The starting design was an antibody Fv modelled against a response regulator receiver protein from Ferroglobus. All structures here were generated by a model, and their effects on binding were predicted by scoring, not measured.

Target sequence: MGLKVLVVEDDPVVREILKTILKDHFVIEADNGEEAVKLYKYHKPDVVLMDIVLPDKDRIQATEEILKEDENAVIIGITAFAAAKKEAMLKAGAKEVIEKPLNRTKILEAIERYAKAK

Starting design: VH: EVQLVESGGALVQPGRSLRLSCAASGFTISESFMHWVRQAPGKGLEWVSGIVPSGSIYGYADSVKGRFTISRDNAKNSLYLQVNSLRAEDTALYYCVKIDYKVEGDNLQLTISSYWGQGTLVTVSS VL: DIVMTQFPLSLPVTPGEPASISCRSSQSVVNILGFTRLDWYLQKPGQSPQLLIYLVSNRASGVPDRFSGSGSGTDFTLKISRVEAEDVGVYYCMQSLRRVTFGQGTRLEIK

Predicted starting complex, target first:
Amino acid sequence: MGLKVLVVEDDPVVREILKTILKDHFVIEADNGEEAVKLYKYHKPDVVLMDIVLPDKDRIQATEEILKEDENAVIIGITAFAAAKKEAMLKAGAKEVIEKPLNRTKILEAIERYAKAK
Amino acid sequence: EVQLVESGGALVQPGRSLRLSCAASGFTISESFMHWVRQAPGKGLEWVSGIVPSGSIYGYADSVKGRFTISRDNAKNSLYLQVNSLRAEDTALYYCVKIDYKVEGDNLQLTISSYWGQGTLVTVSS
Amino acid sequence: DIVMTQFPLSLPVTPGEPASISCRSSQSVVNILGFTRLDWYLQKPGQSPQLLIYLVSNRASGVPDRFSGSGSGTDFTLKISRVEAEDVGVYYCMQSLRRVTFGQGTRLEIK
């Protein structure tokens, strides 16, 4: 019934919070881009929530590598840093880049909106 | 009432091992973020390691990585730290720490509470 | 790897006067949900540390309103509007975005 959601986030507290919010889904966790690529290949998640932090080269590279492996990957970038980071992630192939802060509704709507596009 | 009671600290020679324990009461340990934090005599606080409610490892400080192992026994409601290959710089008071995160509402309002034990002393001396 | 740098490291204060402690992180400490993972702890003499301020500016339960936190980016400040004798101790800033790192501590004492 639920989706496989790969969450790429450094903060273990937030990963635990997201698992509660996404309790009807299967959550896969990564705390860096390299691990995210490995876990994407292994689990083939329906949606990736990609936290864009500074420095962000790691996340952009992971997005590019995932899309090279799966051109139909659904990657949603999330950032506190607007214009320049948004453009870089969209160029890398993210479906959308959402600005922080998030709330329950934004998280659930983003998952549902782009999972269907896959 | 939240209580955290550390034990297992001792005076030991370099290269030896100890197992530090933290007996928790007043809450269910598997529902909490648990950490070890140490403080060398006269020095500041140094985080050592942590474990999240789901059982995943929060991480290890670089100074202890490969030598220390955090674990949890949910049936005994206890947190452990296996400290191997002890060095003089590991001499410290080791605190067991519980951190609560309460999330409310659609906007994810976050309240944090922190509880610390009294510590157990590890002294590494030749 | 996130380094937390406090200033000053020693802070003698006359009772009733304000105090201010600065903390700088070597990089951003904001997570995916927009929380800034910067907390302040106080360790009074002979006691375990206690949480004062969490997420930059929120007072922990039981903390008097003379304590306030502020900051943005990588620069954070703890202020005490009027120092009391019970405020003596070592103040630590702490990040918990990636692992956990404390600042060096600021020793506040009555002069």

Numbering runs sequentially along each chain, without an antibody numbering scheme.

Heavy-chain CDR-H1 and CDR-H2 lay against the target helix bearing Pro12, Val13, Glu16 and Lys19, while CDR-H3 reached along it and across to Asn103, Arg104 and Thr105. Light-chain CDR-L1 placed Ile32 and Leu33 among the target's strands and nearby hydrophobic residues. Light-chain Arg37 and Arg98 formed salt bridges with target Asp11 and Asp10, respectively.

Each variant was built from the best design so far, the incumbent, and compared with it.

## Variant 1

Heavy-chain p.Val52Gly, p.Tyr58Phe and p.Leu110Ile, together with light-chain p.Val100Ala, reduced predicted binding. Heavy-chain Val52 had rested against target Glu16, which glycine only grazed, while Phe58 kept the tyrosine's contact with Pro12. The other two positions contributed little contact before or after. Lost packing at position 52 may have mattered, but no substitution was tested alone. The starting design stayed.

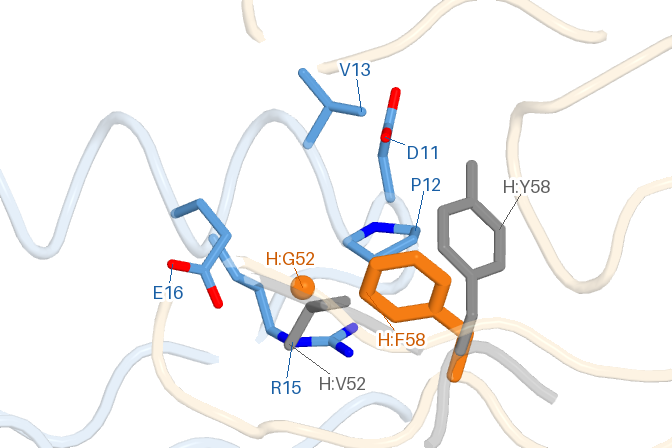
Heavy-chain p.Tyr58Phe and p.Val52Gly near target Pro12 and Glu16, with old side chains gray, new ones orange and target residues blue. The close-ups each come from a single predicted structure, whose polar contacts are dashed; the text follows the consensus of the predictions, so the two can differ.

## Variant 2

With light-chain p.Leu33Phe, predicted binding was essentially unchanged. The ring kept leucine's contacts with target Val14, Ile17 and Leu102 and added Leu18 and Ile107. However, light-chain Asn31 and Ile32 lost backbone hydrogen bonds to target Lys100 and Glu9, perhaps offsetting the extra packing. Leucine was retained.

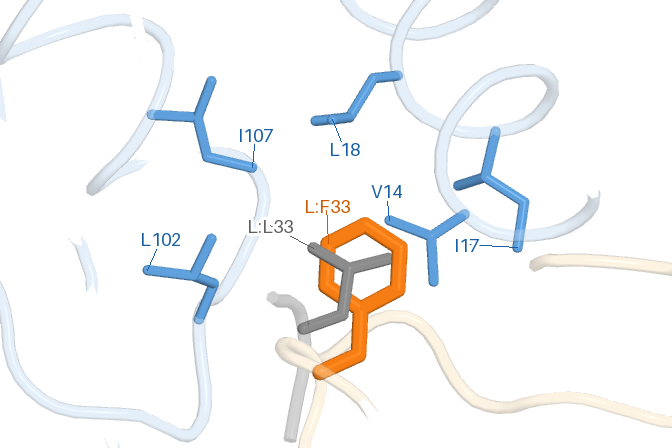
Light-chain p.Leu33Phe among target Val14, Ile17, Leu18, Leu102 and Ile107.

## Variant 3

Light-chain p.Phe35Lys, in CDR-L1, was computed to be favorable. Phenylalanine had only brushed target Ile17, and lysine made no lasting contact. Nearby, light-chain Leu33 gained a backbone hydrogen bond with target Leu102, although heavy-chain Gly105 lost its bond to Arg104 and light-chain Ile32 left Val14. The benefit may have come from how the loop settled, but the contacts did not clearly explain it. This became the incumbent.

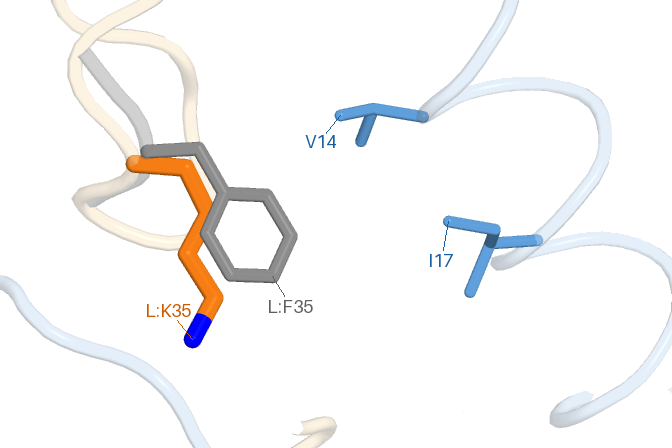
Light-chain p.Phe35Lys beside target Val14 and Ile17.

## Variant 4

Combining heavy-chain p.Ser54Arg, p.Val103Thr and p.Asp106Pro with light-chain p.Leu33Lys gave what was expected to be a far weaker binder. The model could not place it reliably on the target.

In the incumbent, heavy-chain Ser54 had hydrogen-bonded to target Glu16 and Lys19, Val103 had touched Ile17, and Asp106 had paired with the Arg104 backbone. Light-chain Leu33 had lain against target Val14. Charge in that hydrophobic patch or a proline constraining CDR-H3 could have been costly, though neither was isolated. The set was discarded.

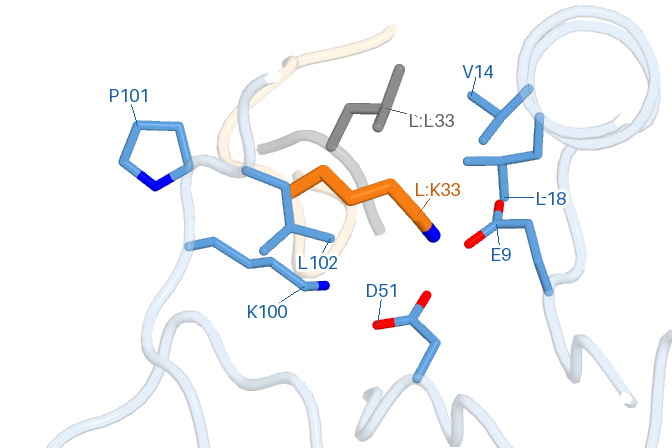
Light-chain p.Leu33Lys near target Val14, Leu18 and Leu102, with the variant laid onto the earlier design's pose.

## Variant 5

Predicted binding improved with light-chain p.Ile32Met. Methionine kept isoleucine's packing against target Glu9, Asp51 and Ile78 and reached Leu49 and Leu102 as well. Its backbone still bonded to Glu9, though no longer to Asp51. A longer, flexible, unbranched side chain probably fitted this recess over the strands better. Met32 joined Lys35 in the incumbent.

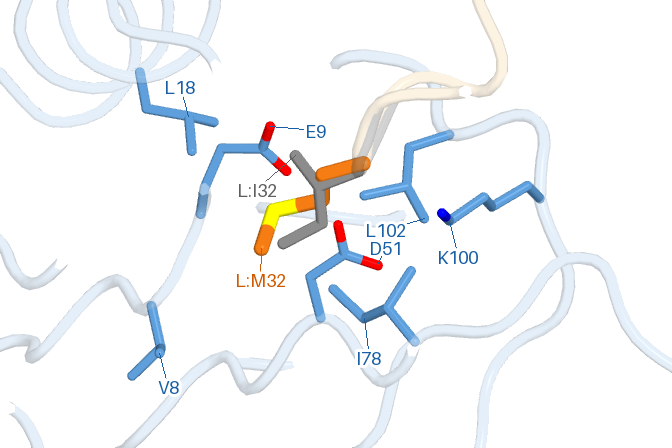
Light-chain p.Ile32Met among target Glu9, Asp51, Ile78 and Leu102.

## Variant 6

Heavy-chain p.Gly105Pro, p.Asp106Leu and p.Leu108Ala, with light-chain p.Leu97Ile, were far inferior by the score. Heavy-chain Asp106 had hydrogen-bonded to target Arg104 and Thr105, and Leu108 had covered Ile21, Asn103 and Arg104. None of the replaced CDR-H3 residues now held a stable contact.

Light-chain Ile97 touched target Asp11 as well as Asp10, and heavy-chain Ser56 gained hydrogen bonds, but these apparently could not make up for releasing the CDR-H3 tip. The incumbent stood.

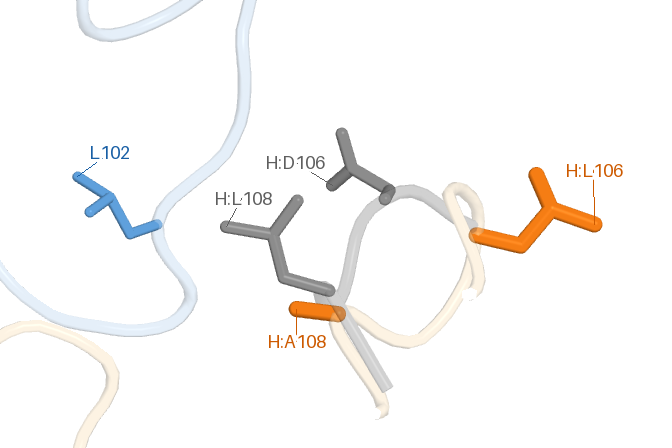
Heavy-chain p.Asp106Leu and p.Leu108Ala near target Leu102, with the old binder laid onto the new pose.

## Variant 7

Light-chain p.Leu33Phe, now alongside Met32 and Lys35, again made no real difference to predicted binding. The ring kept target Val14 and added Ile17 and Leu18 but gave up Leu102. The patch seemed to accept either hydrophobic residue without rewarding bulk, and leucine stayed.

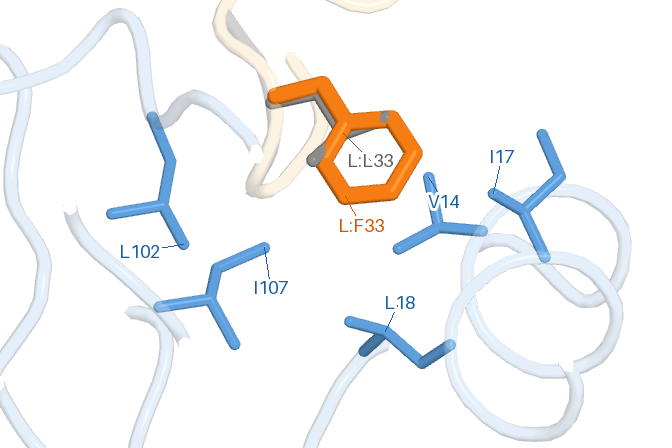
Light-chain p.Leu33Phe with target Val14, Ile17, Leu18, Leu102 and Ile107.

## Variant 8

Heavy-chain p.Ile57Trp, in CDR-H2, was computed to be about neutral. Isoleucine had made no steady contact, whereas tryptophan lay against target Pro12, and heavy-chain Ser56 gained hydrogen bonds to Lys19 and Glu29. Aromatic rings pack well on proline, but heavy-chain Tyr58 lost its own contact with Pro12, so one ring may simply have replaced another. The substitution was not adopted here.

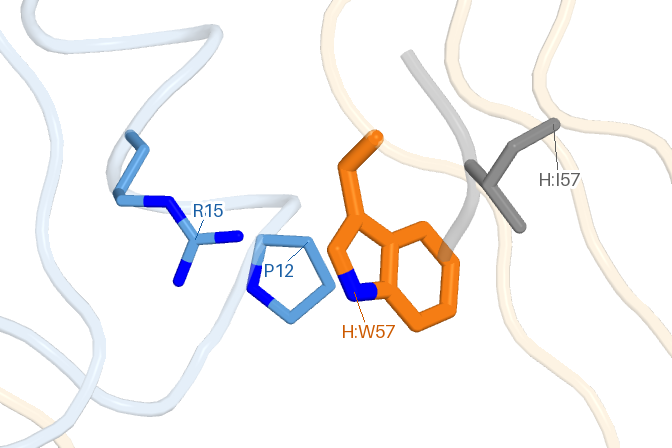
Heavy-chain p.Ile57Trp beside target Pro12 and Arg15.

## Variant 9

Heavy-chain p.Phe33Tyr, p.Ile57Trp and p.Gln109Thr, plus light-chain p.Leu97Tyr, produced what was expected to be a stronger binder. Light-chain Leu97 had only packed against target Asp10; tyrosine also hydrogen-bonded to it and extended to Asp11. Heavy-chain Tyr33 kept phenylalanine's contacts with target Val13 and Glu16, Trp57 again took over Pro12 from Tyr58, and position 109 remained out of contact. Heavy-chain Val52 and Ser56 also gained contacts along the helix.

Broader coverage of the acidic loop was a plausible contributor, but the gain could be credited only to the combination. All four substitutions were carried forward.

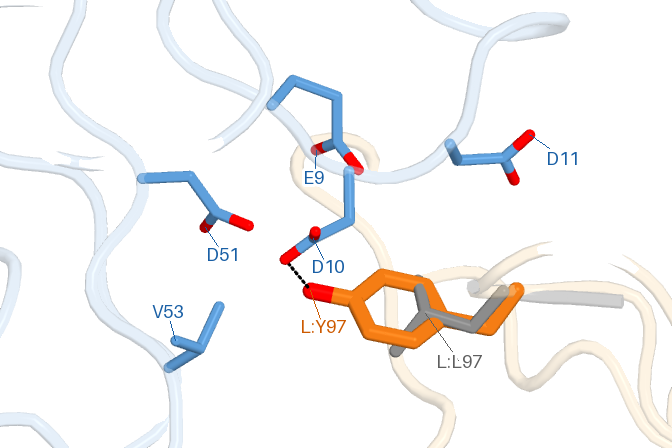
Light-chain p.Leu97Tyr near target Asp10, Asp11 and Val53.

## Variant 10

Heavy-chain p.Ser56Ala left predicted binding about where it was. Serine had hydrogen-bonded to target Glu16, Lys19 and Glu29, which alanine scarcely reached. Such bonds may offer little net gain when water can satisfy the same groups. Serine was kept.

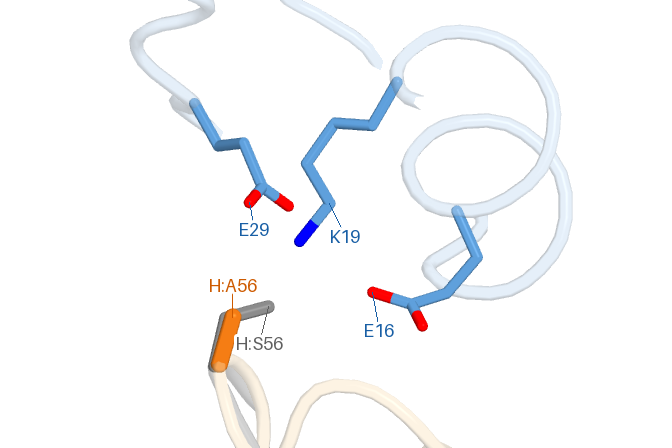
Heavy-chain p.Ser56Ala facing target Glu16, Lys19 and Glu29.

## Variant 11

Heavy-chain p.Ser56Gly likewise scored level with the incumbent. Glycine lost steady contact with the target altogether, while light-chain Gln27 picked up target Pro55. Together with the alanine result, this suggested that the serine's bonds were dispensable. The incumbent did not change.

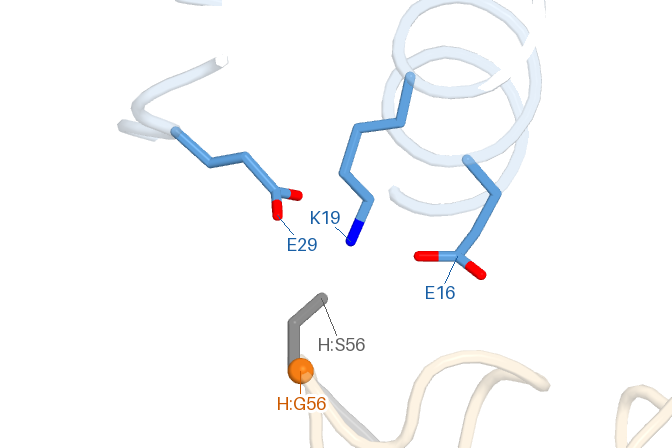
Heavy-chain p.Ser56Gly opposite target Glu16, Lys19 and Glu29.

## Variant 12

For heavy-chain p.Asp106Val, the computed effect was negligible. Valine lost the hydrogen bonds to target Thr105 but preserved the packing on Asn103 and the backbone pairing with Arg104. The position therefore seemed to depend more on main-chain placement than on its carboxylate, so losing that group was unlikely by itself to explain variants 4 and 6. Aspartate remained.

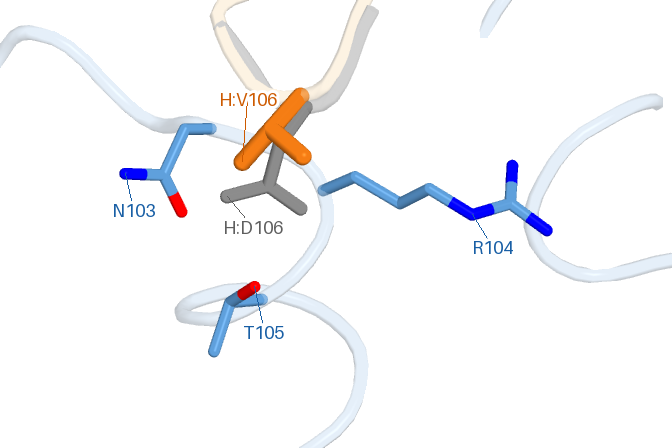
Heavy-chain p.Asp106Val beside target Asn103, Arg104 and Thr105.

## Variant 13

Predicted binding held steady with heavy-chain p.Tyr101Phe, in CDR-H3. Both rings rested on target Val13, suggesting that the hydroxyl added little to this hydrophobic contact. The substitution was not taken up.

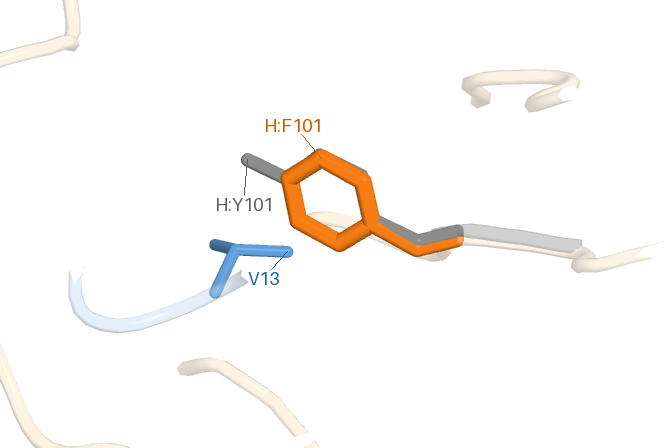
Heavy-chain p.Tyr101Phe against target Val13.

## Variant 14

Light-chain p.Tyr97Phe was neither superior nor inferior by the score. Phenylalanine lost the hydrogen bond to target Asp10 but still covered Asp10 and Asp11, adding contact with Val53 and a backbone bond with Asp11. Either the hydroxyl mattered little or the new contacts compensated. Tyrosine stayed.

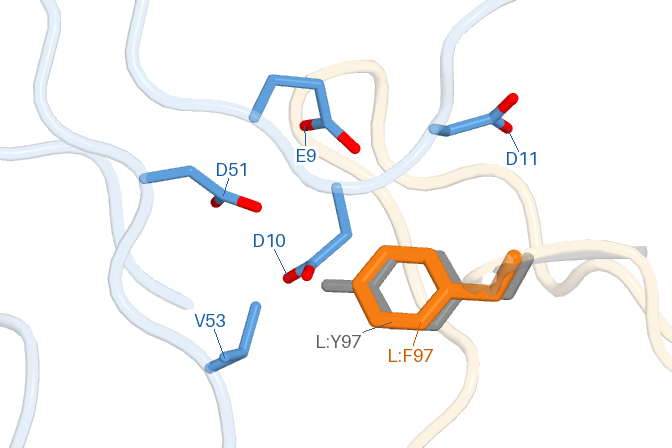
Light-chain p.Tyr97Phe near target Asp10, Asp11 and Val53.

## Variant 15

Heavy-chain p.Val52Asn and p.Gly105Gln, with light-chain p.Asn31Tyr and p.Met32Tyr, sharply reduced predicted binding. No dependable binding arrangement emerged.

Previously, light-chain Asn31 had hydrogen-bonded to target Asp11 and Lys100, and Met32 had occupied the recess over the strands. Heavy-chain Val52 had touched target Pro12 and Glu16, while Gly105 had skimmed Arg104. Adjacent tyrosines may have overcrowded CDR-L1, but the heavy-chain substitutions could also have contributed. The set was dropped.

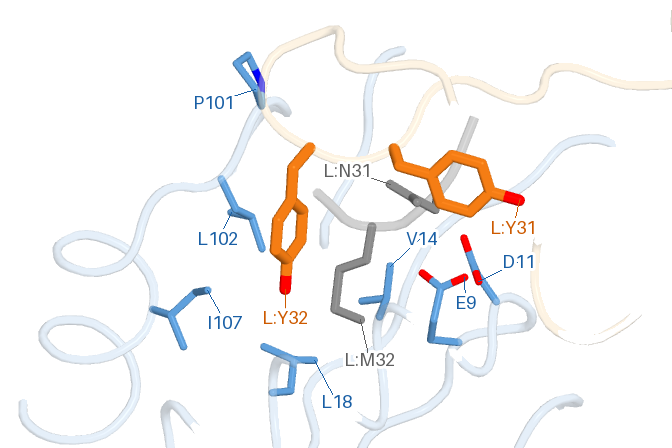
Light-chain p.Met32Tyr and p.Asn31Tyr near target Glu9, Asp11, Val14 and Leu102, with the variant laid onto the earlier design's pose.

## The final design and the target's preferences

Variant 9 was the best overall, with a confidently modelled interface, and was expected to be a far stronger binder than the start. It carried heavy-chain p.Phe33Tyr, p.Ile57Trp and p.Gln109Thr and light-chain p.Ile32Met, p.Phe35Lys and p.Leu97Tyr.

Final design: VH: EVQLVESGGALVQPGRSLRLSCAASGFTISESYMHWVRQAPGKGLEWVSGIVPSGSWYGYADSVKGRFTISRDNAKNSLYLQVNSLRAEDTALYYCVKIDYKVEGDNLTLTISSYWGQGTLVTVSS VL: DIVMTQFPLSLPVTPGEPASISCRSSQSVVNMLGKTRLDWYLQKPGQSPQLLIYLVSNRASGVPDRFSGSGSGTDFTLKISRVEAEDVGVYYCMQSYRRVTFGQGTRLEIK

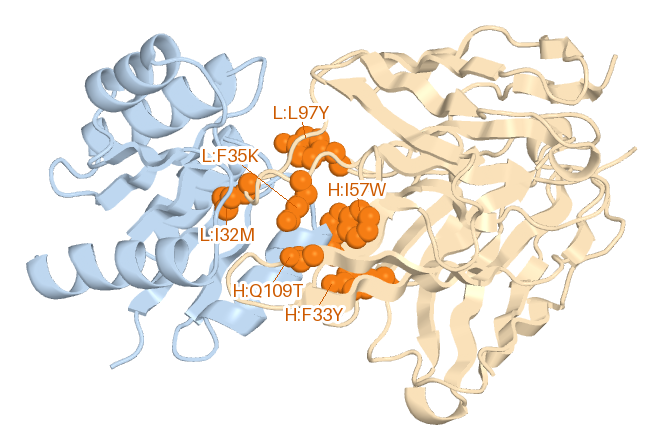
The final complex, with the target pale blue, the binder pale orange and side chains that differ from the start as orange spheres.

The predictions favored a flexible hydrophobic side chain at light-chain 32, reaching target Leu49, Ile78 and Leu102, with leucine or phenylalanine beside it at 33. At light-chain 35, lysine was preferred to phenylalanine despite making no steady contact. The target's acidic Asp10 and Asp11 were met by light-chain Asn31, Arg37, Arg98 and either aromatic residue tested at 97, although the arginines were never varied.

On the heavy chain, the favored design covered the target helix with Val52 and aromatic residues at 33, 57 and 101, and hydrogen-bonded to it through Ser54. It held CDR-H3 through backbone pairing at 106 and hydrophobic packing by Leu108. Side-chain hydrogen bonds at heavy-chain 56 and 106 appeared optional, as did the hydroxyl at 101.

The predictions disfavored combinations that put charge at light-chain 33, tyrosines at light-chain 31 and 32, proline into the CDR-H3 tip, or smaller residues at heavy-chain 52 or 108. Those cautions came from grouped substitutions, so they argued for preserving these anchors without showing which loss mattered most.